Engineer: The site is a largely helical surface where aromatic rings and methionines lie among amides and a few charges, so a binder has to cover greasy patches without stranding polar groups. The target is a tetratricopeptide repeat-containing protein from Selenomonas ruminantium, possibly just one domain, and the binder is a nanobody.

Target: MNDSKEVAAYFNRGVCYMQMKSYTNALNDFNVAITINPKFANGYLYYMRGNTYGILGDFDKAIVDHKKALEINPNFEEARRSLQADYENMKMRG

Starting nanobody: QVQLVESGGGSVQAGGSLRLSCAASGRTFSIFGMAWFRQAPGKERENVAVIDRVEGSTYYAESVKGRFTISRDNAKNTVYLQMNSLKPEDTAVYYCAANTVYEEGARRPEDFSYWGQGTQVTVSS

Modelled complex:
Amino acid sequence: MNDSKEVAAYFNRGVCYMQMKSYTNALNDFNVAITINPKFANGYLYYMRGNTYGILGDFDKAIVDHKKALEINPNFEEARRSLQADYENMKMRG
Amino acid sequence: QVQLVESGGGSVQAGGSLRLSCAASGRTFSIFGMAWFRQAPGKERENVAVIDRVEGSTYYAESVKGRFTISRDNAKNTVYLQMNSLKPEDTAVYYCAANTVYEEGARRPEDFSYWGQGTQVTVSS
Repeated sequence: MNDSKEVAAYFNRGVCYMQMKSYTNALNDFNVAITINPKFANGYLYYMRGNTYGILGDFDKAIVDHKKALEINPNFEEARRSLQADYENMKMRG
Repeated sequence: QVQLVESGGGSVQAGGSLRLSCAASGRTFSIFGMAWFRQAPGKERENVAVIDRVEGSTYYAESVKGRFTISRDNAKNTVYLQMNSLKPEDTAVYYCAANTVYEEGARRPEDFSYWGQGTQVTVSS
């Protein structure tokens, strides 16, 4: 069994880093959390990493992550809207 | 970082209905759960209902099941409590609460980091 406390700690710290606008640190924590349990938090883990990539302008990676969030949780409307925004941002190239 | 403002409280006759609202502002993307608590004079604050943003699941105290409905509007960062078939024992100050650390099954007051100022609900016989 994976350690749900361990995954939650990395996820919550990553979210905290997002609030602080420390996006590289947020990515590092989300990456560790995904390694431990990629399905943690019903798609919110990939959703948050996708949002971080989007803020950093890496729309290719944002699209991949937001699609993963929707694979885990097909009813995740916030991720669907973010995916749409990723496509629009990628179309504008910046 | 997160501010919560309740509204919709007031006085109503037994059998009536009220709808409470709680608007969240600030760094709201990190809210993973919202809840309503209530506190009658001389009693401890008790959980009324919880809604989980991540799973979308709800919890209700046994005393309000079938009468109260918690719901959310993520676009407005607002949670609602629809209170039907009100009884005098529902009289209390109602508080909105939010947690920003993801934990499954958050229900106790200590599980919530942010609190509103409360709104009075009075149900007369």

How do they meet?

Analyst: All structures and binding changes here are computed predictions, not observations. Numbering is sequential along each chain, with no antibody scheme. In the binder's CDR1, Phe29 rests against the target's Met18, Gln19 and Met48, and Phe32 against Phe11, Val15, Tyr44 and Met48. Val54 in CDR2 meets the target's Ala41 and Tyr44. Tyr102 in CDR3 lies against the target's Phe11 and Phe40, its backbone hydrogen-bonding to Asn12.

Engineer: The first round changes the binder with R27Q, F32I and Y102A. What happens?

Analyst: The design ranks lower. Arg27 in CDR1 loses the charged group of a side chain that hydrogen-bonded to the target's Gln19 backbone, and two aromatic rings go as well. The new complex cannot be placed reliably, so the cause is unresolved. The starting design remains the baseline.

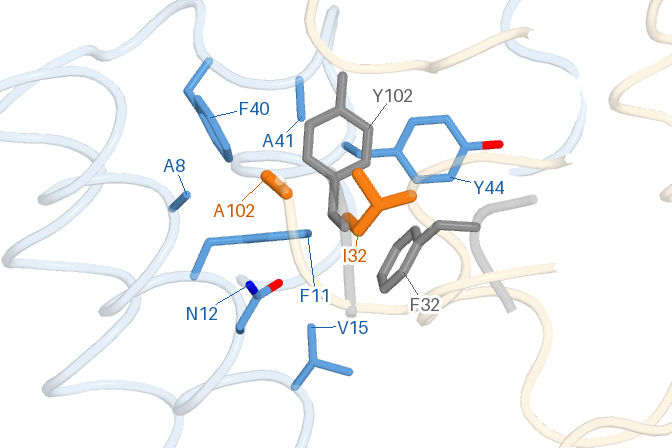
F32I and Y102A near the target's Phe11, Val15, Phe40 and Tyr44, with old side chains gray, new ones orange and target residues blue. Each close-up shows one of several predicted models, with close polar atoms joined by dashes; the text follows the consensus of the predictions, so the two can differ.

Engineer: And F32I alone?

Analyst: The modelled interaction gets weaker, again without a trustworthy pose. Isoleucine is still hydrophobic, but its branched shape probably cannot replace a flat ring spanning the target's Phe11, Val15, Tyr44 and Met48. Phe32 stays.

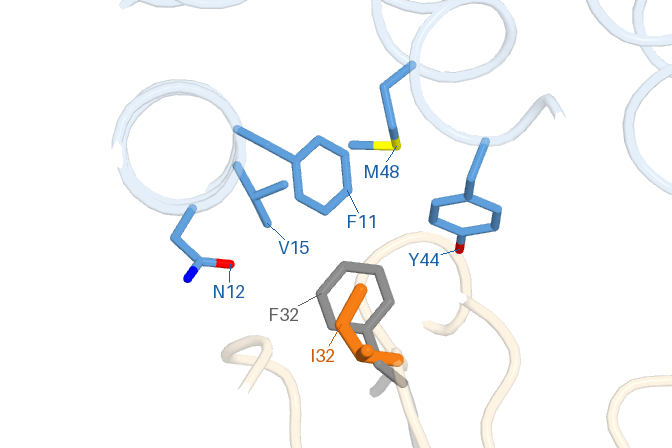
F32I beside the target's Phe11, Val15, Tyr44 and Met48.

Engineer: What about R53F in CDR2, with N99S and T100V in CDR3?

Analyst: That ranks higher and becomes the baseline. Arg53 had packing and a hydrogen bond with the target's Tyr44, plus a salt bridge to Glu78. Phe53 only grazes Tyr44, but the binder's framework Arg72 now pairs with Glu78, which may compensate. Val100 newly brushes the target's Val15 and Gln19, position 99 stays out of contact, and Phe32 loses Met48. No single change can be credited.

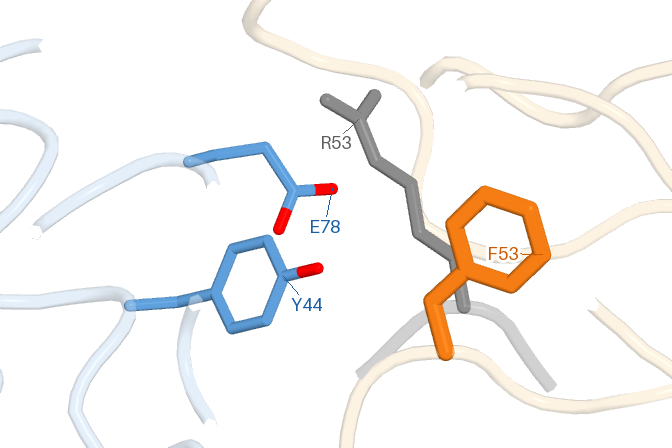
R53F with the target's Tyr44 and Glu78.

Engineer: Next come G33A in CDR1 and E103L in CDR3.

Analyst: The modelled interaction gets stronger, and both are kept. Neither position has a lasting contact before or after, so contacts don't explain it. Alanine might steady the backbone beside Phe32, or removing a charge beside Tyr102 might help.

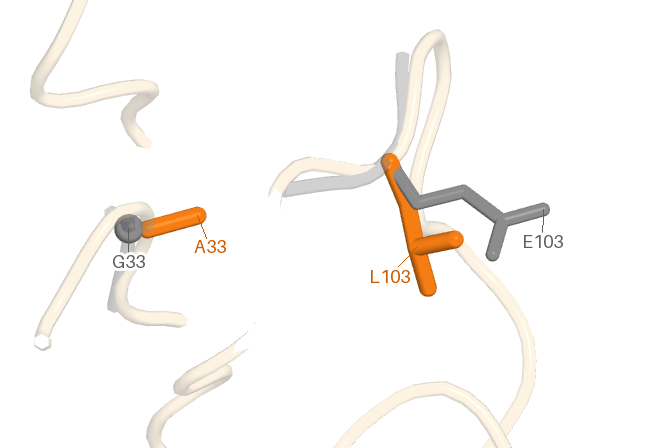
G33A and E103L, with no target residue near enough to draw.

Engineer: How do two prolines in CDR2 fare, F53P and V54P?

Analyst: They rank far lower and are dropped. Val54 lay against the target's Ala41 and Tyr44 and made a backbone hydrogen bond to Asn42. Pro54 meets Phe76 instead, Pro53 loses touch, and the binder's Arg72 leaves Glu78. Proline restricts the backbone and has no amide hydrogen, so the loop plausibly cannot sit as before. New contacts from the binder's Glu55 to Asn42 and Tyr102 to Ala41 don't make up for it.

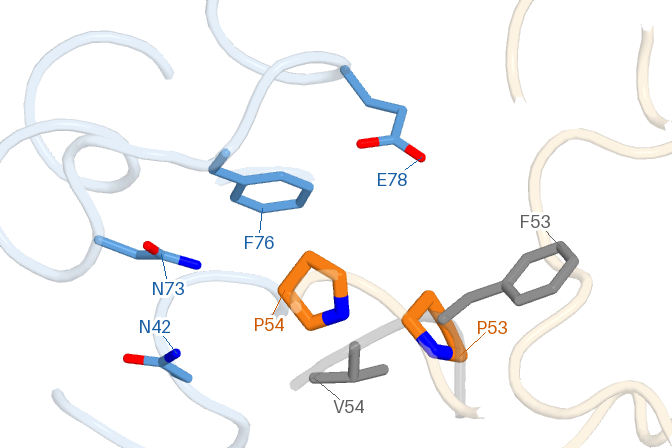
F53P and V54P, with the old binder laid onto the new pose, near the target's Asn42, Asn73, Phe76 and Glu78.

Engineer: What does V100L do?

Analyst: The ranking is essentially unchanged, so Val100 stays. Where valine skimmed the target's Val15 and Gln19, leucine sits against Gln19 and makes a backbone hydrogen bond to it. Extra contact need not mean a better prediction.

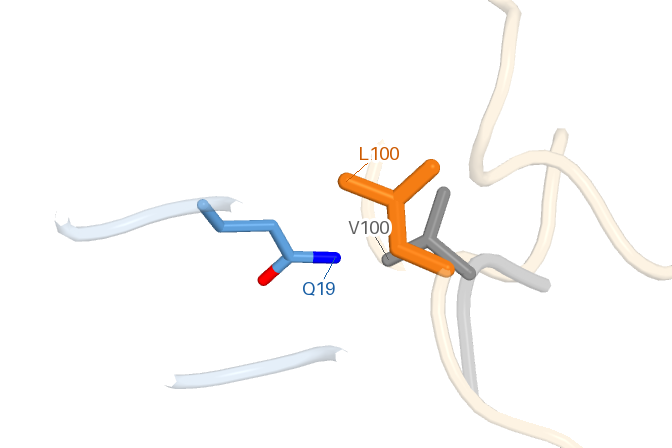
V100L next to the target's Gln19.

Engineer: And F32Y with Y102F?

Analyst: The modelled interaction gets much weaker, and the baseline holds. One ring gains a hydroxyl and the other loses one, leaving no dependable pose. A hydroxyl at 32 might be hard to accommodate among the target's Phe11, Val15 and Tyr44, but this round cannot separate the two changes.

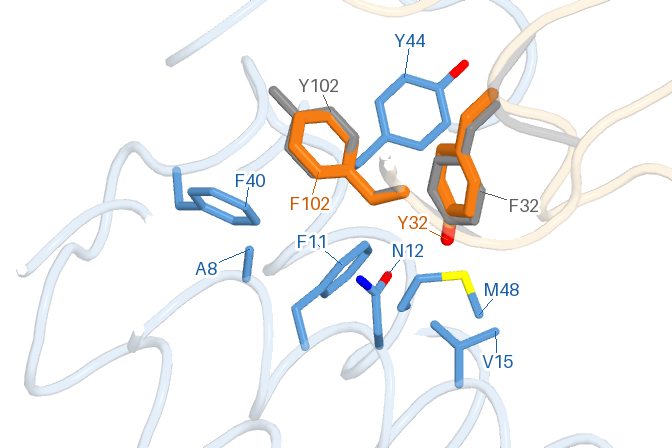
F32Y and Y102F amid the target's Phe11, Asn12, Val15, Phe40 and Tyr44.

Engineer: What comes of I31V in CDR1?

Analyst: It ranks higher and is carried forward. Either side chain makes only glancing contact with the target's Tyr44, so the effect looks indirect. The binder's Phe29 trades Met48 for Gln19, and its Arg27 no longer sits close to the target's Lys21, which may relieve repulsion between positive charges.

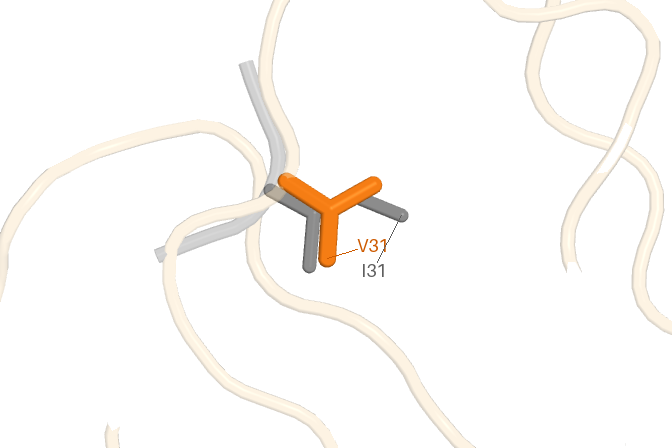
I31V, with no target residue within drawing range.

Engineer: Now F29L, S30G and F32S, all in CDR1.

Analyst: The modelled interaction weakens sharply, so none is kept. In the baseline, Phe29 covers the target's Met18, Gln19 and Ile55, Ser30 skims Tyr44, Tyr47 and Met48, and Phe32 covers Phe11, Val15 and Tyr44. The variant's placement is too uncertain to read, but shrinking all three likely removes much of the loop's hydrophobic fit.

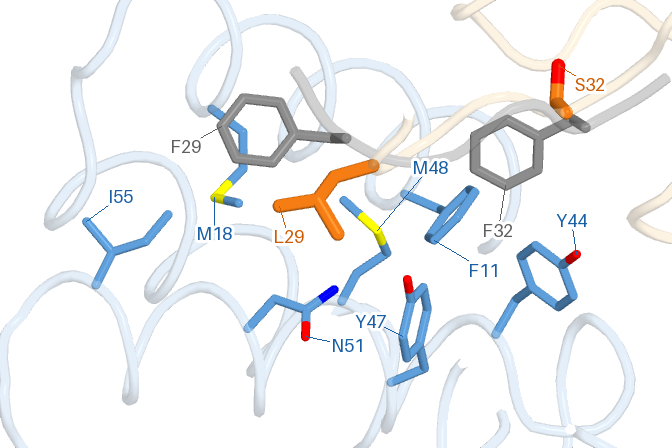
F29L and F32S facing the target's Phe11, Met18, Tyr44, Met48 and Ile55.

Engineer: How about G105D in CDR3?

Analyst: It ranks lower, and Gly105 stays. Neither residue holds a contact with the target. Elsewhere, the binder's Val100 loses a backbone hydrogen bond to Gln19 that it has in this baseline. Arg27 bonds to the target's Met18 backbone but comes near Lys21 again, and Phe29 regains Met48. Glycine may allow a loop shape that aspartate disfavors.

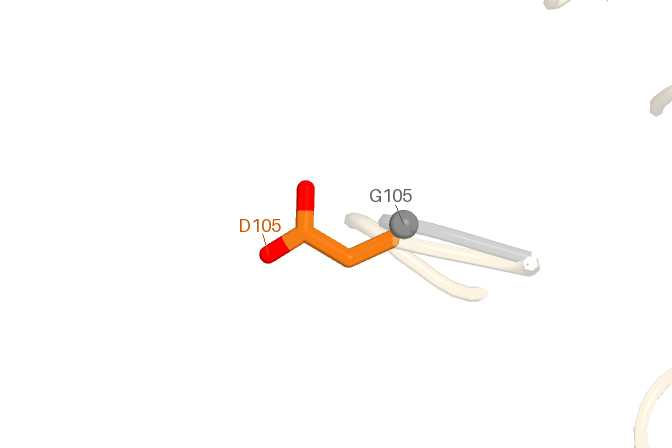
G105D, with no target residue close enough to show.

Engineer: And E55Q in CDR2?

Analyst: The modelled interaction gets weaker, so Glu55 remains. Acid and amide alike just brush the target's Asn42, which explains little. The binder gains contacts from Phe29 to Met48, Ser30 to Gln19 and Val101 to Asn12, yet Val100 again loses its bond to Gln19. That loss may matter, though it is only a correlation.

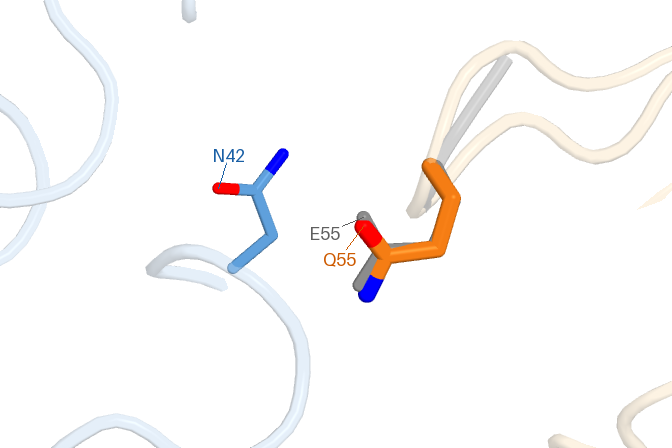
E55Q alongside the target's Asn42.

Engineer: What happens with F29W and F32L?

Analyst: The pair ranks much lower and is discarded. Trp29 keeps the target's Met18 and reaches Met48, but gives up Gln19 and Ile55. Leu32 keeps Phe11 and Tyr44 but misses Val15. The binder's Val100 bond also goes, and Arg27 nears Lys21. Both new residues are hydrophobic, which suggests that shape matters too.

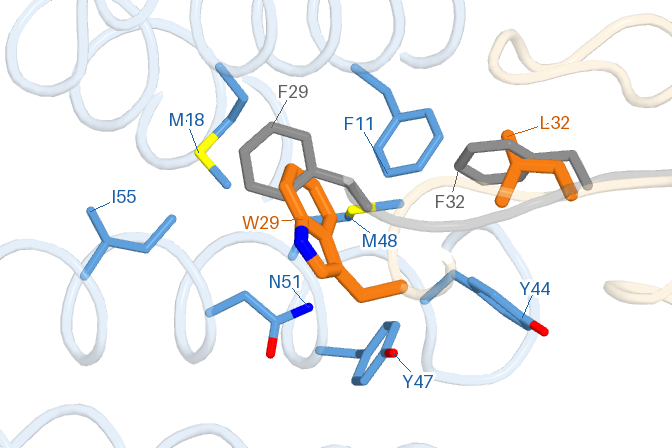
F29W and F32L among the target's Phe11, Met18, Tyr44, Met48 and Ile55.

Engineer: Then F29Q, S30G and V100I?

Analyst: The modelled interaction is far weaker, and the baseline stands. Gln29 leaves the target's Met18, Gln19 and Ile55 for Tyr47, and Gly30 loses serine's light contacts. Ile100 leans on Gln19 without the backbone bond. A polar amide seems a poor match for methionine and isoleucine, though the blame may be shared.

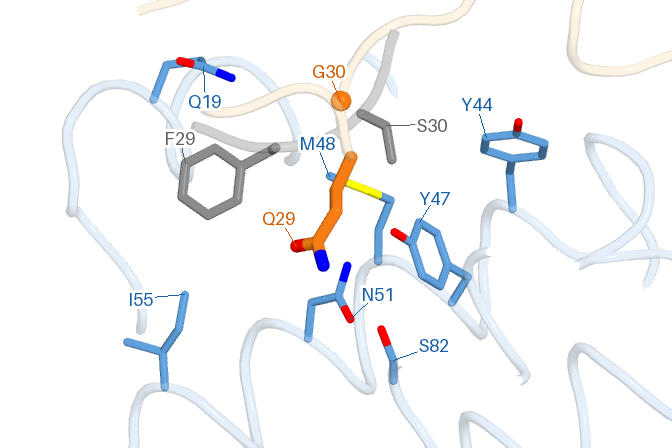
F29Q and S30G near the target's Gln19, Tyr47, Met48 and Ile55.

Engineer: What of F29G, S30L and V54I?

Analyst: They rank far lower and are set aside. Gly29 only skims the target's Tyr44, Tyr47, Met48 and Glu78, while Leu30 settles against Met48. Ile54 retains valine's contacts and adds packing with Asn42, and the binder's Tyr102 picks up Ala8. With CDR2 still engaged, the missing ring at 29 is the likelier cause.

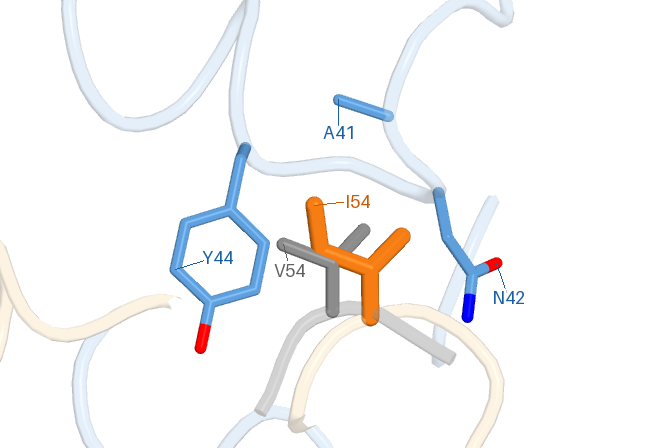
V54I against the target's Ala41, Asn42 and Tyr44.

Engineer: And V54W with Y102I?

Analyst: A much weaker modelled interaction results, so neither is adopted. Trp54 still meets the target's Ala41 and Tyr44, Ile102 still meets Phe11 and Phe40, and both keep their backbone bonds. Elsewhere, the binder's Phe29 and Val100 lose their hold on Gln19, while Phe29 gains Met48 and Val101 gains Asn12. The same local partners may conceal a poorer fit.

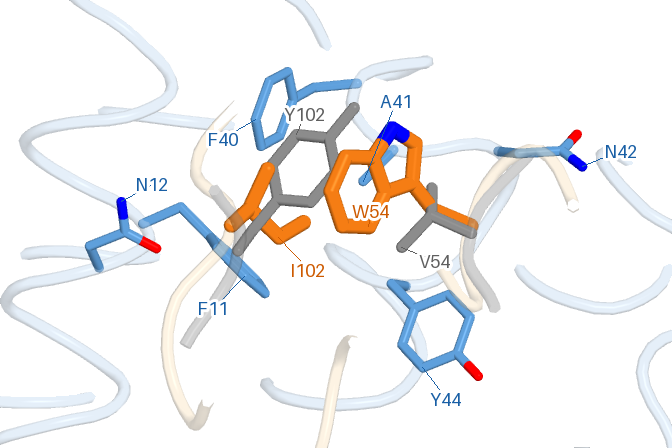
V54W and Y102I with the target's Phe11, Asn12, Phe40, Ala41, Asn42 and Tyr44.

Engineer: How do F29M, V100A and Y102F come out?

Analyst: Lower in the ranking, leaving the baseline as it is. Ala100 preserves the backbone bond to the target's Gln19, and Phe102 preserves tyrosine's contacts. Met29, however, shifts from Met18, Gln19 and Ile55 to Tyr47 and Met48. That points toward position 29 without isolating it.

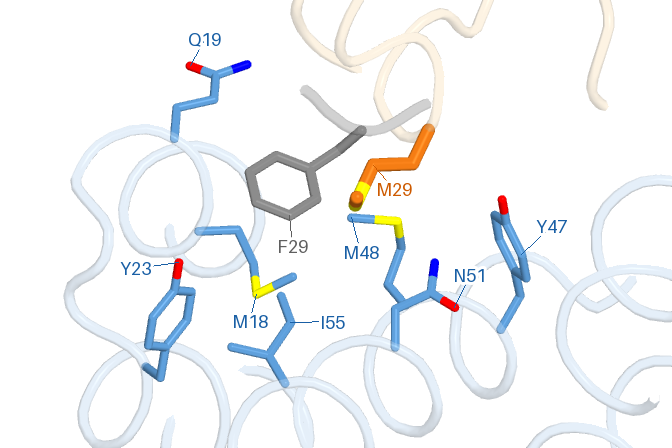
F29M near the target's Met18, Gln19, Tyr47, Met48 and Ile55.

Engineer: And F29L, V100S and Y102L?

Analyst: The modelled interaction gets far weaker, and these are not kept. Leu29 abandons phenylalanine's partners and just grazes the target's Tyr47, Met48 and Asn51. Ser100 brushes Val15 and Gln19 without the backbone bond. Leu102 keeps Phe11, Phe40 and Asn12, though it probably covers the rings less well than tyrosine.

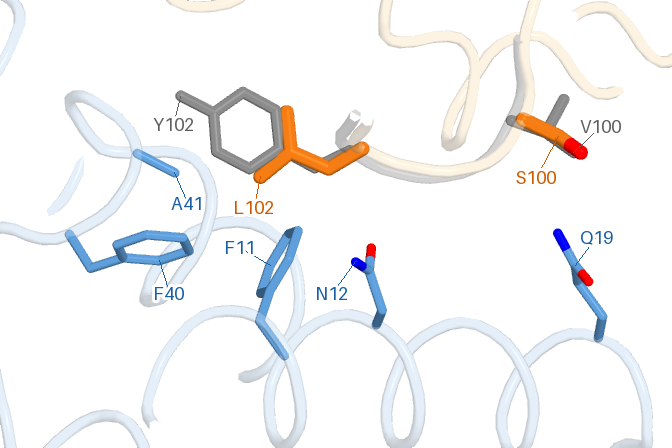
V100S and Y102L near the target's Phe11, Asn12, Gln19 and Phe40.

Engineer: Which design is best overall?

Analyst: The one carrying I31V, G33A, R53F, N99S, T100V and E103L. It ranks far higher than the start, with moderate confidence in its predicted interface.

Final nanobody: QVQLVESGGGSVQAGGSLRLSCAASGRTFSVFAMAWFRQAPGKERENVAVIDFVEGSTYYAESVKGRFTISRDNAKNTVYLQMNSLKPEDTAVYYCAASVVYLEGARRPEDFSYWGQGTQVTVSS

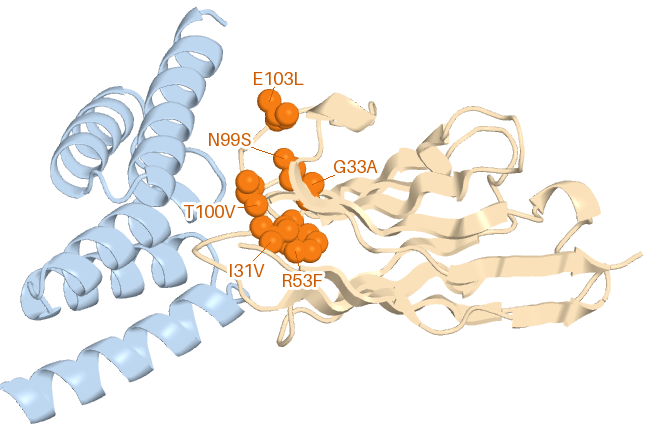
The whole final complex, with the target pale blue, the binder pale orange and side chains that differ from the start as orange spheres.

Engineer: So what does this target want from a binder?

Analyst: The predictions favor three aromatic side chains: Phe29 against the target's Met18, Gln19 and Ile55, Phe32 against Phe11, Val15 and Tyr44, and Tyr102 against Phe11 and Phe40. Every round replacing any of them ranks lower, although only position 32 is tested alone. They also favor compact Val54 against Ala41 and Tyr44, and valine or leucine at 100.

The polar support is largely binder backbone, with positions 54, 75, 100 and 102 bonding to the target's Asn42, Arg81, Gln19 and Asn12 respectively. Framework Arg72 supplies the positive charge for Glu78.

The predictions argue against replacing those rings, putting paired prolines in CDR2, neutralizing Glu55 to glutamine or placing aspartate at 105, and more tentatively against bringing a positive charge near the target's Lys21. They favor keeping the main contacts and adjusting their neighbors, as with valine at 31.